Target, a group-specific protein from Bacillus: MRVFFRSESGELILDSKNEDVASLMAVLRETNSIKIGLFNYDVKKYKLEYYRHPKNEEPEKELNIILERNYNDQ

Starting design, a 71-residue minibinder: NEELPGEELPGGGFRVILDLPPDITKRPAKMIRALTEILVRTESPKAKTAAERRRLRRRIRREVREILGEN

The site centers on a target strand running from Val43 to Arg52, beside a helix carrying Ala22, Met25 and Arg29. Binder residues Phe14, Val16, Leu18 and Leu20 form backbone hydrogen bonds with target Arg52, Tyr50, Leu48 and Tyr46, respectively. The binder's first helix packs against target Leu48 and Tyr50, and its second reaches Met1 and Lys61.

Every structure and outcome here comes from computer prediction, without experimental testing. Each variant is built on and compared with the template, the best design so far. Mutations always refer to the binder.

## Variant 1: Peripheral positions

Problem: What do Leu4Glu and Gly12Glu, in loops, do together with Gly69Asn in the second helix?

Solution: Predicted affinity falls, and no reliable pose emerges. In the template, Leu4 has no steady contact, while Gly12 and Gly69 only graze target Pro54 and Ala22. Such sparse contacts do not explain the loss.

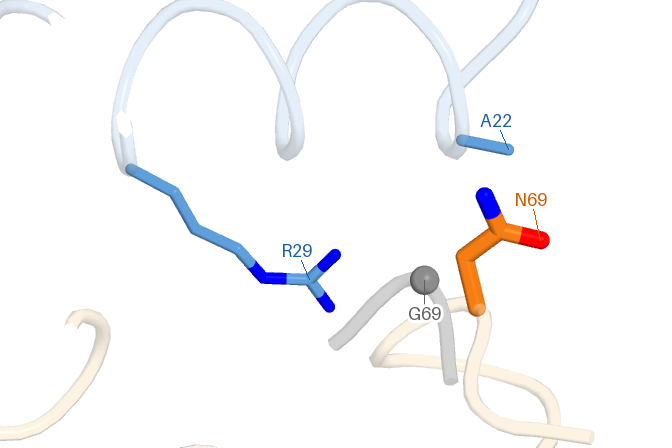
Gly69Asn near target Ala22 and Arg29, with the old side chain gray, the new orange and target residues blue. Only one of the repeated predictions is pictured each time, with dashes for its possible hydrogen bonds; the text follows the consensus of the predictions, so the two can differ.

## Variant 2: Both helices

Problem: How does the binder respond to Pro28Lys in the first helix, with Glu66Ala and Gly69Asn in the second?

Solution: Again predicted affinity falls, leaving the pose uncertain. Pro28 merely brushes target Arg29, and the other two positions brush Ala22. Both variants so far contain Gly69Asn, but neither isolates it.

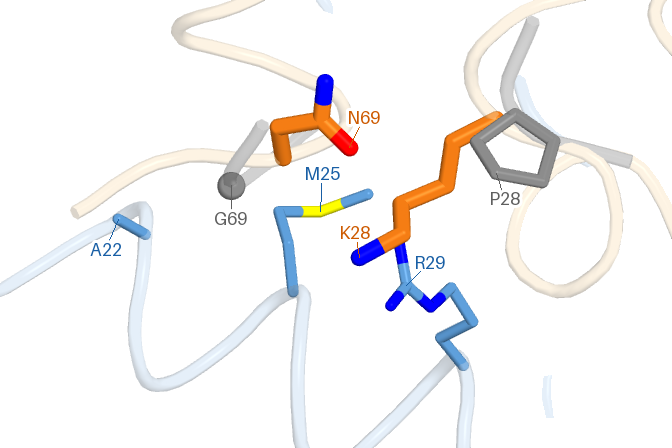
Gly69Asn and Pro28Lys overlaid on the earlier pose, near target Ala22, Met25 and Arg29.

## Variant 3: Two prolines and a leucine

Problem: What follows from Pro21Leu, Pro45Val and Leu68Ser?

Solution: Predicted affinity holds steady. Loop position 21 still grazes target Tyr46, and helical position 45 loses its faint touch on Arg52. Ser68 gains a backbone hydrogen bond to target Arg29, while binder Glu70 loses its salt bridge there, so the changes may cancel.

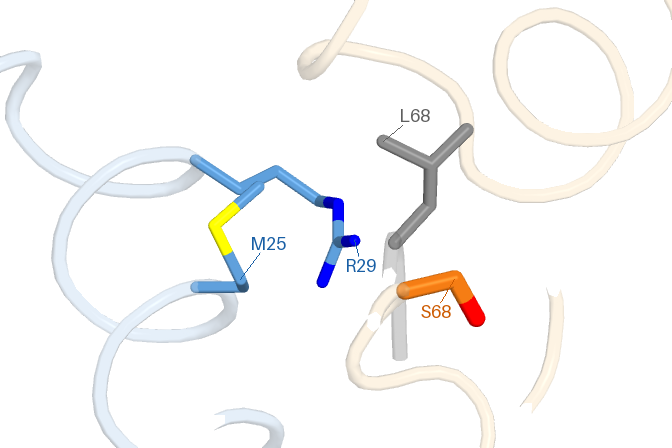
Leu68Ser beside target Met25 and Arg29.

## Variant 4: The N-terminal loop

Problem: Does Leu4Gln matter by itself?

Solution: It leaves predicted affinity about the same. Neither side chain contacts the target steadily. Elsewhere, binder Glu43 trades a salt bridge with target Lys61 for one with Arg52.

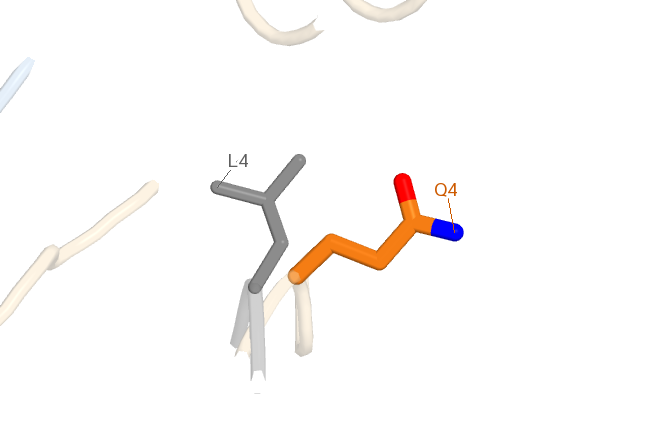
Leu4Gln, with no target residue close enough to draw.

## Variant 5: Strand, loop and helix

Problem: What happens with Gly11Ala, Leu18Gln and Lys46Gln?

Solution: There is little change in predicted affinity. Gln18 keeps the strand's backbone bond to target Leu48 but loses the packing, which binder Ile38 now supplies, perhaps in compensation. Gln46 packs against target Arg52 instead of bonding to Glu57's backbone, and loop position 11 still skims Pro54.

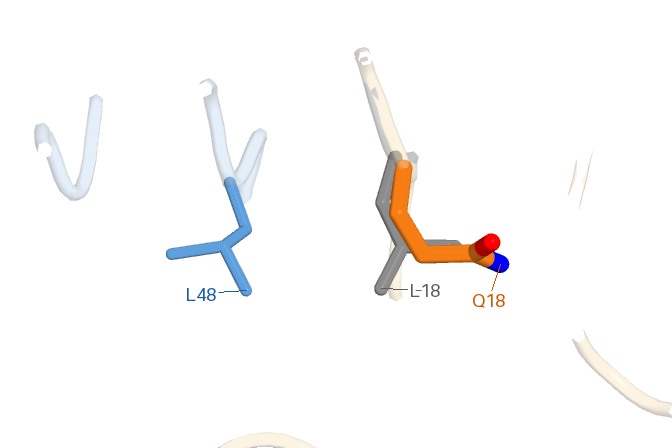
Leu18Gln opposite target Leu48.

## Variant 6: Changing charges

Problem: What is the effect of Leu4Gln, Met31Arg and Glu63Phe?

Solution: Predicted affinity rises, and all three enter the template. In the second helix, Glu63 makes a salt bridge with target Lys61, whereas Phe63 packs against Met1, Leu48, Tyr50 and Lys61. An aromatic ring suits this largely nonpolar patch and is the likeliest contributor, since positions 4 and 31 make no steady contact. It is not tested alone, however.

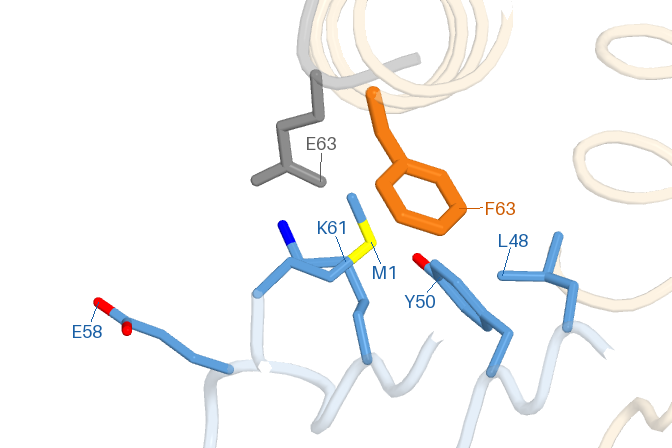
Glu63Phe among target Met1, Leu48, Tyr50, Glu58 and Lys61.

## Variant 7: The start of the strand

Problem: What does Phe14Leu do on its own?

Solution: Predicted affinity falls sharply, with no trustworthy pose. Phe14 both bonds to the backbone of target Arg52 and packs against that residue. Leucine could make the same backbone bond, so the side chain probably matters: a flat ring offers arginine a broad surface.

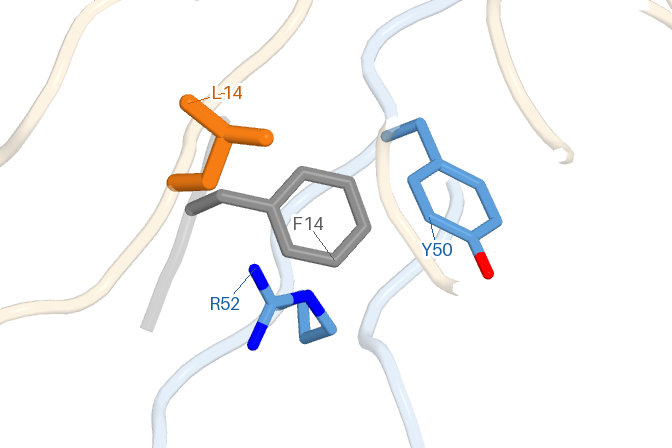
Phe14Leu near target Tyr50 and Arg52.

## Variant 8: Three amides

Problem: How do Leu18Gln, Glu43Asn and Ile60Gln fare together?

Solution: They bring a steep fall in predicted affinity, and the pose becomes unreliable. In the template, Leu18 packs on target Leu48, helical Glu43 hydrogen-bonds to Tyr50 and pairs with Arg52, and Ile60 grazes Tyr50. Variant 5 tolerates Leu18Gln on the earlier template, which suggests that the other mutations or the combination are responsible.

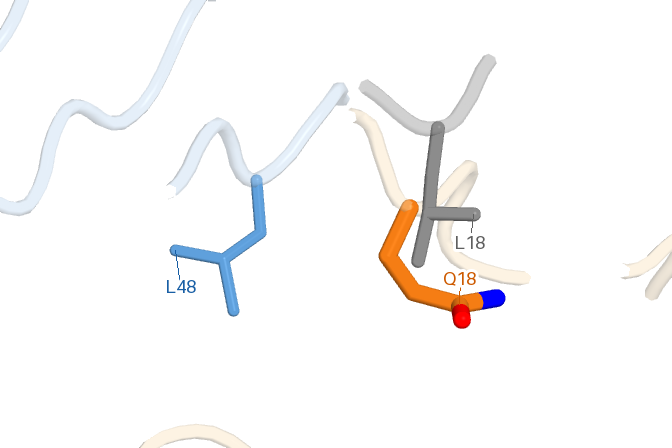
Leu18Gln beside target Leu48.

## Variant 9: The middle of the strand

Problem: What is the result of Ile17Ala?

Solution: The fall in predicted affinity is large, and no pose is dependable. Ile17 packs against target Glu49. Alanine offers less surface and favors strands less than isoleucine does, so both packing and strand shape may suffer.

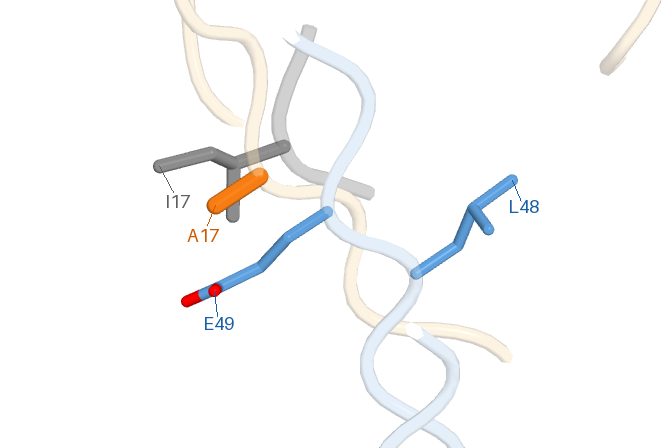
Ile17Ala near target Leu48 and Glu49.

## Variant 10: Positions 14, 22 and 69

Problem: What comes of Phe14Ile, Pro22Thr and Gly69Tyr?

Solution: Predicted affinity falls far, without a convincing pose. The mutations remove the ring against target Arg52, replace the loop proline against Val43 and Lys44, and add bulk near the target helix. Given variant 7, losing the ring could be enough, though the three effects are inseparable.

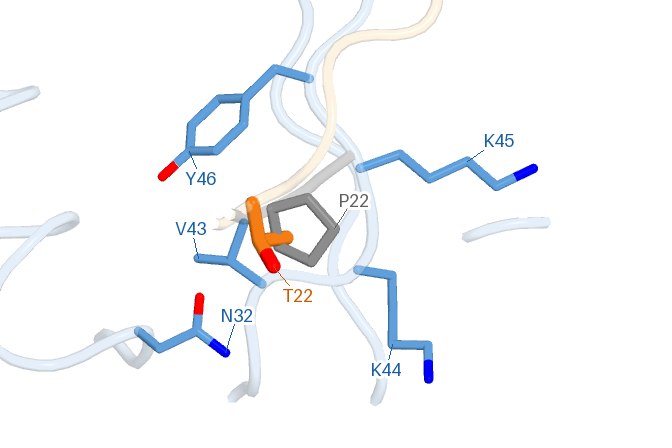
Pro22Thr near target Asn32, Val43, Lys44, Lys45 and Tyr46.

## Variant 11: Glycines and a tryptophan

Problem: How does the design take Leu18Gly, Asp19Gly and Pro21Trp?

Solution: Predicted affinity falls heavily, and the binder has no clear placement. Leu18 packs on target Leu48, while Asp19 and Pro21 only skim the strand around Tyr46. Consecutive glycines probably loosen the backbone that must pair with the target.

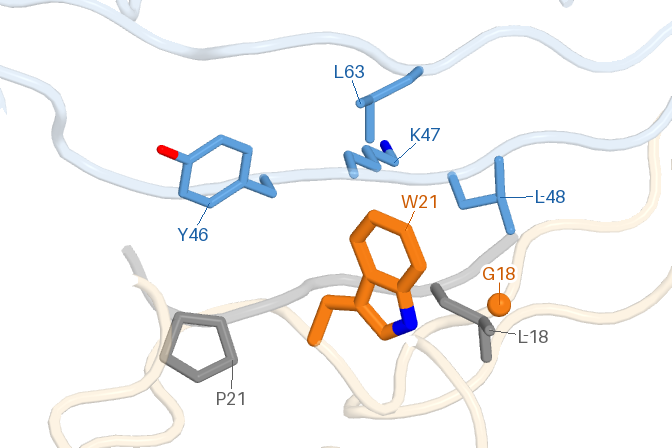
Leu18Gly and Pro21Trp near target Tyr46, Lys47, Leu48 and Leu63.

## Variant 12: Charges on the helices

Problem: What do Glu43Lys, Phe63Glu and Glu66Arg produce?

Solution: Predicted affinity falls, and the pose is in doubt. Lys43 puts a positive charge where glutamate pairs with target Arg52, and Glu63 removes the ring from the patch around Leu48. Either could hurt, as could replacing Glu66, which packs on target Met1, Val21 and Ala22.

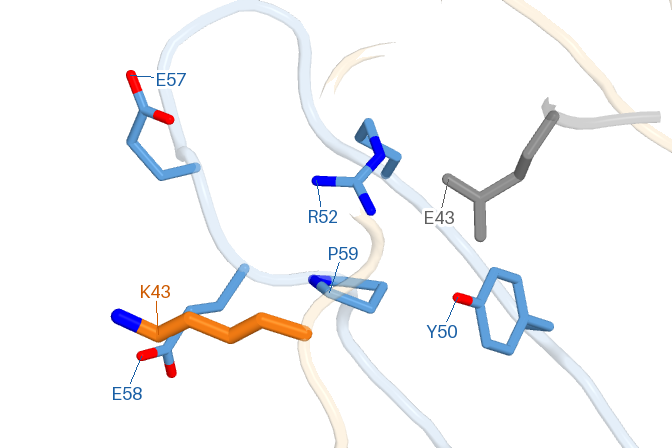
Glu43Lys overlaid on the earlier pose, near target Tyr50, Arg52, Glu57, Glu58 and Pro59.

## Variant 13: Nonpolar substitutions

Problem: Where do Leu18Val, Leu20Met and Gly69Phe lead?

Solution: Predicted affinity falls. Both strand positions keep their backbone bonds, but the shorter Val18 stops packing on target Leu48. Met20 reaches Leu48 as well as Tyr46, and Phe69 meets Met25. These gains apparently fail to offset the losses, which include binder Phe14's packing on target Arg52 and Phe63's on Met1.

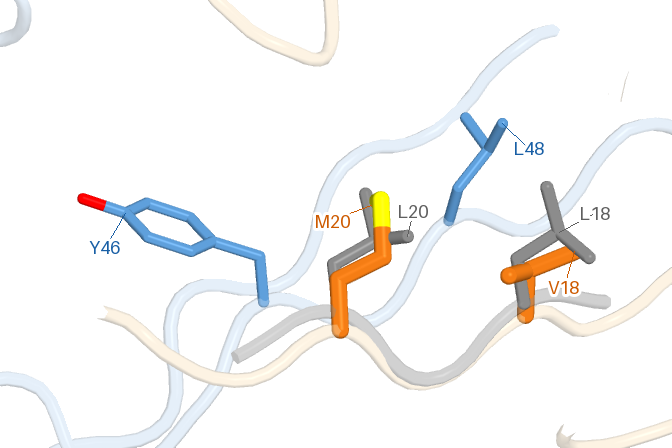
Leu20Met and Leu18Val against target Tyr46 and Leu48.

## Variant 14: Polar substitutions

Problem: What about Arg15Asn, Leu20Gln and Phe63Tyr?

Solution: A large fall in predicted affinity follows, with no credible pose. In the template, Arg15 packs on target Tyr51, Leu20 on Tyr46, and Phe63 around Leu48. Polar groups may be costly to bury at these places, but no single mutation can be blamed.

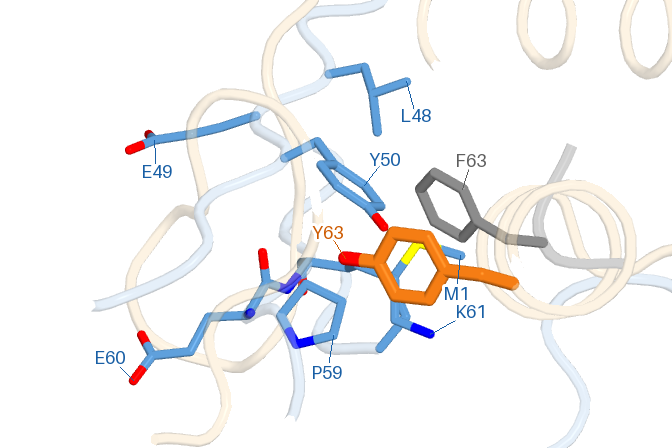
Phe63Tyr overlaid on the earlier pose, near target Met1, Leu48, Glu49, Tyr50, Pro59, Glu60 and Lys61.

## Variant 15: Positions 33, 66 and 69

Problem: How do Arg33Leu, Glu66Arg and Gly69Asn act together?

Solution: Predicted affinity rises strongly, the pose shifts, and all three join the template. Arg33 has no steady contact, but Leu33 packs on target Leu48 and makes a backbone hydrogen bond to Tyr50. Positions 66 and 69 lose touch with the target, and binder Phe14 stops packing on Arg52.

A leucine plausibly lets the first helix settle on the nonpolar patch, although its contribution is not isolated. Glu66Arg and Gly69Asn also occur in variants that lose ground, so their effects may depend on context.

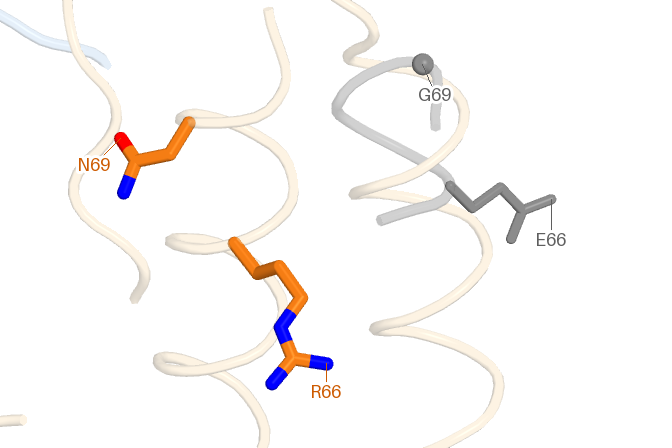
Glu66Arg and Gly69Asn, with the old binder overlaid on the new pose and no target residue close enough to draw.

## Variant 16: A helical proline

Problem: What does Pro28Lys do alone?

Solution: Predicted affinity rises, and the mutation is kept. Neither residue contacts the target steadily, so the effect is probably indirect. Nearby, binder Asp23 gains a backbone hydrogen bond to target Arg29 as Thr25 loses one, Ile24 packs on Met25, and Leu20 regains Tyr46. Removing proline's constraint may let this region settle in the new pose, a setting that variant 2 does not share.

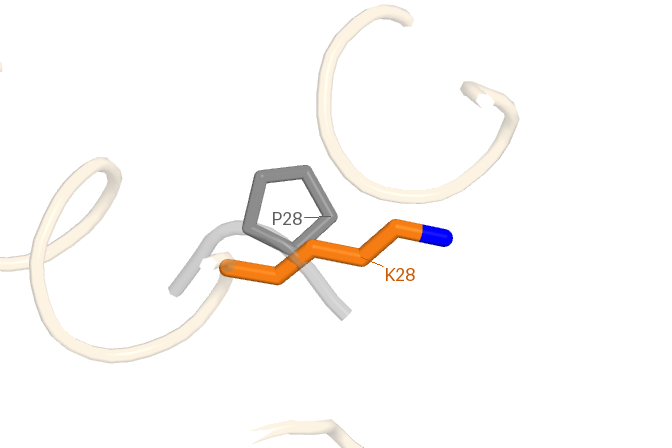
Pro28Lys, with no target residue within drawing range.

## Variant 17: Loop and first helix

Problem: What changes with Pro22Ala, Ile32Val and Ser44Asp?

Solution: Predicted affinity is essentially unchanged, so the template stays. Ala22 preserves the packing on target Val43 and Lys44, and Val32 still only grazes Leu48. Asp44 gains a salt bridge with target Arg52, perhaps offset by binder Pro45 losing its packing there.

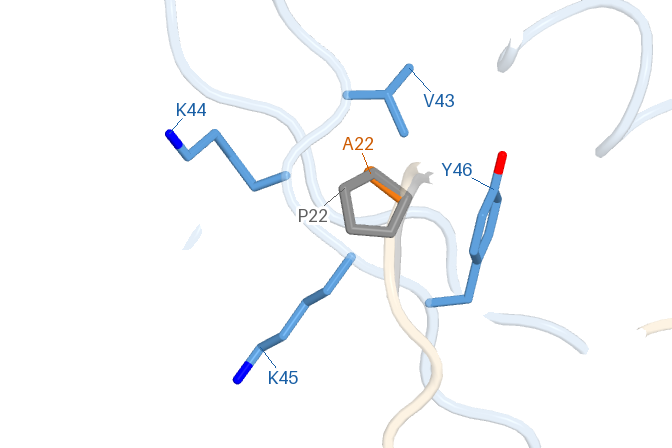
Pro22Ala beside target Val43, Lys44, Lys45 and Tyr46.

## What the target wants

The best design is variant 16, carrying Leu4Gln, Pro28Lys, Met31Arg, Arg33Leu, Glu63Phe, Glu66Arg and Gly69Asn. Its predicted affinity is far above the starting design's, and its interface is modelled with confidence.

Final sequence: NEEQPGEELPGGGFRVILDLPPDITKRKAKRILALTEILVRTESPKAKTAAERRRLRRRIRRFVRRILNEN

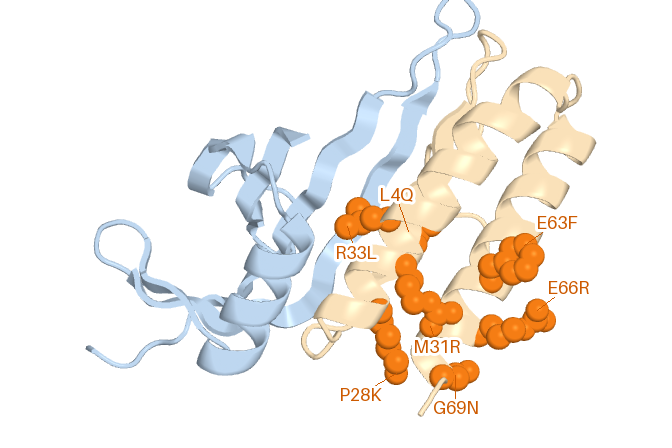
The final complex, with the target pale blue, the binder pale orange and side chains that differ from the start as orange spheres.

The predictions favor a binder strand whose positions 14, 16, 18 and 20 pair with the target backbone from Arg52 to Tyr46. They favor phenylalanine at 14 and isoleucine at 17, both tested before the pose shifts, with leucines at 18 and 20 covering target Leu48 and Tyr46.

The target's nonpolar patch appears to want hydrophobic cover. Phe63 provides it in the earlier pose, but in the final one the first helix does, with Leu33 on target Val21 and Leu48, and Thr36 and Val40 on Tyr50. Around it, binder Arg15, Asp19, Glu37 and Arg41 form salt bridges with target Glu49, Lys47, Lys61 and Glu58, respectively. Lysine is preferred to proline at 28 in this pose.

The predictions argue against trimming side chains 14 and 17 and, less directly, against strand glycines or several polar replacements at packed positions. An added contact is not enough when it comes at the cost of others.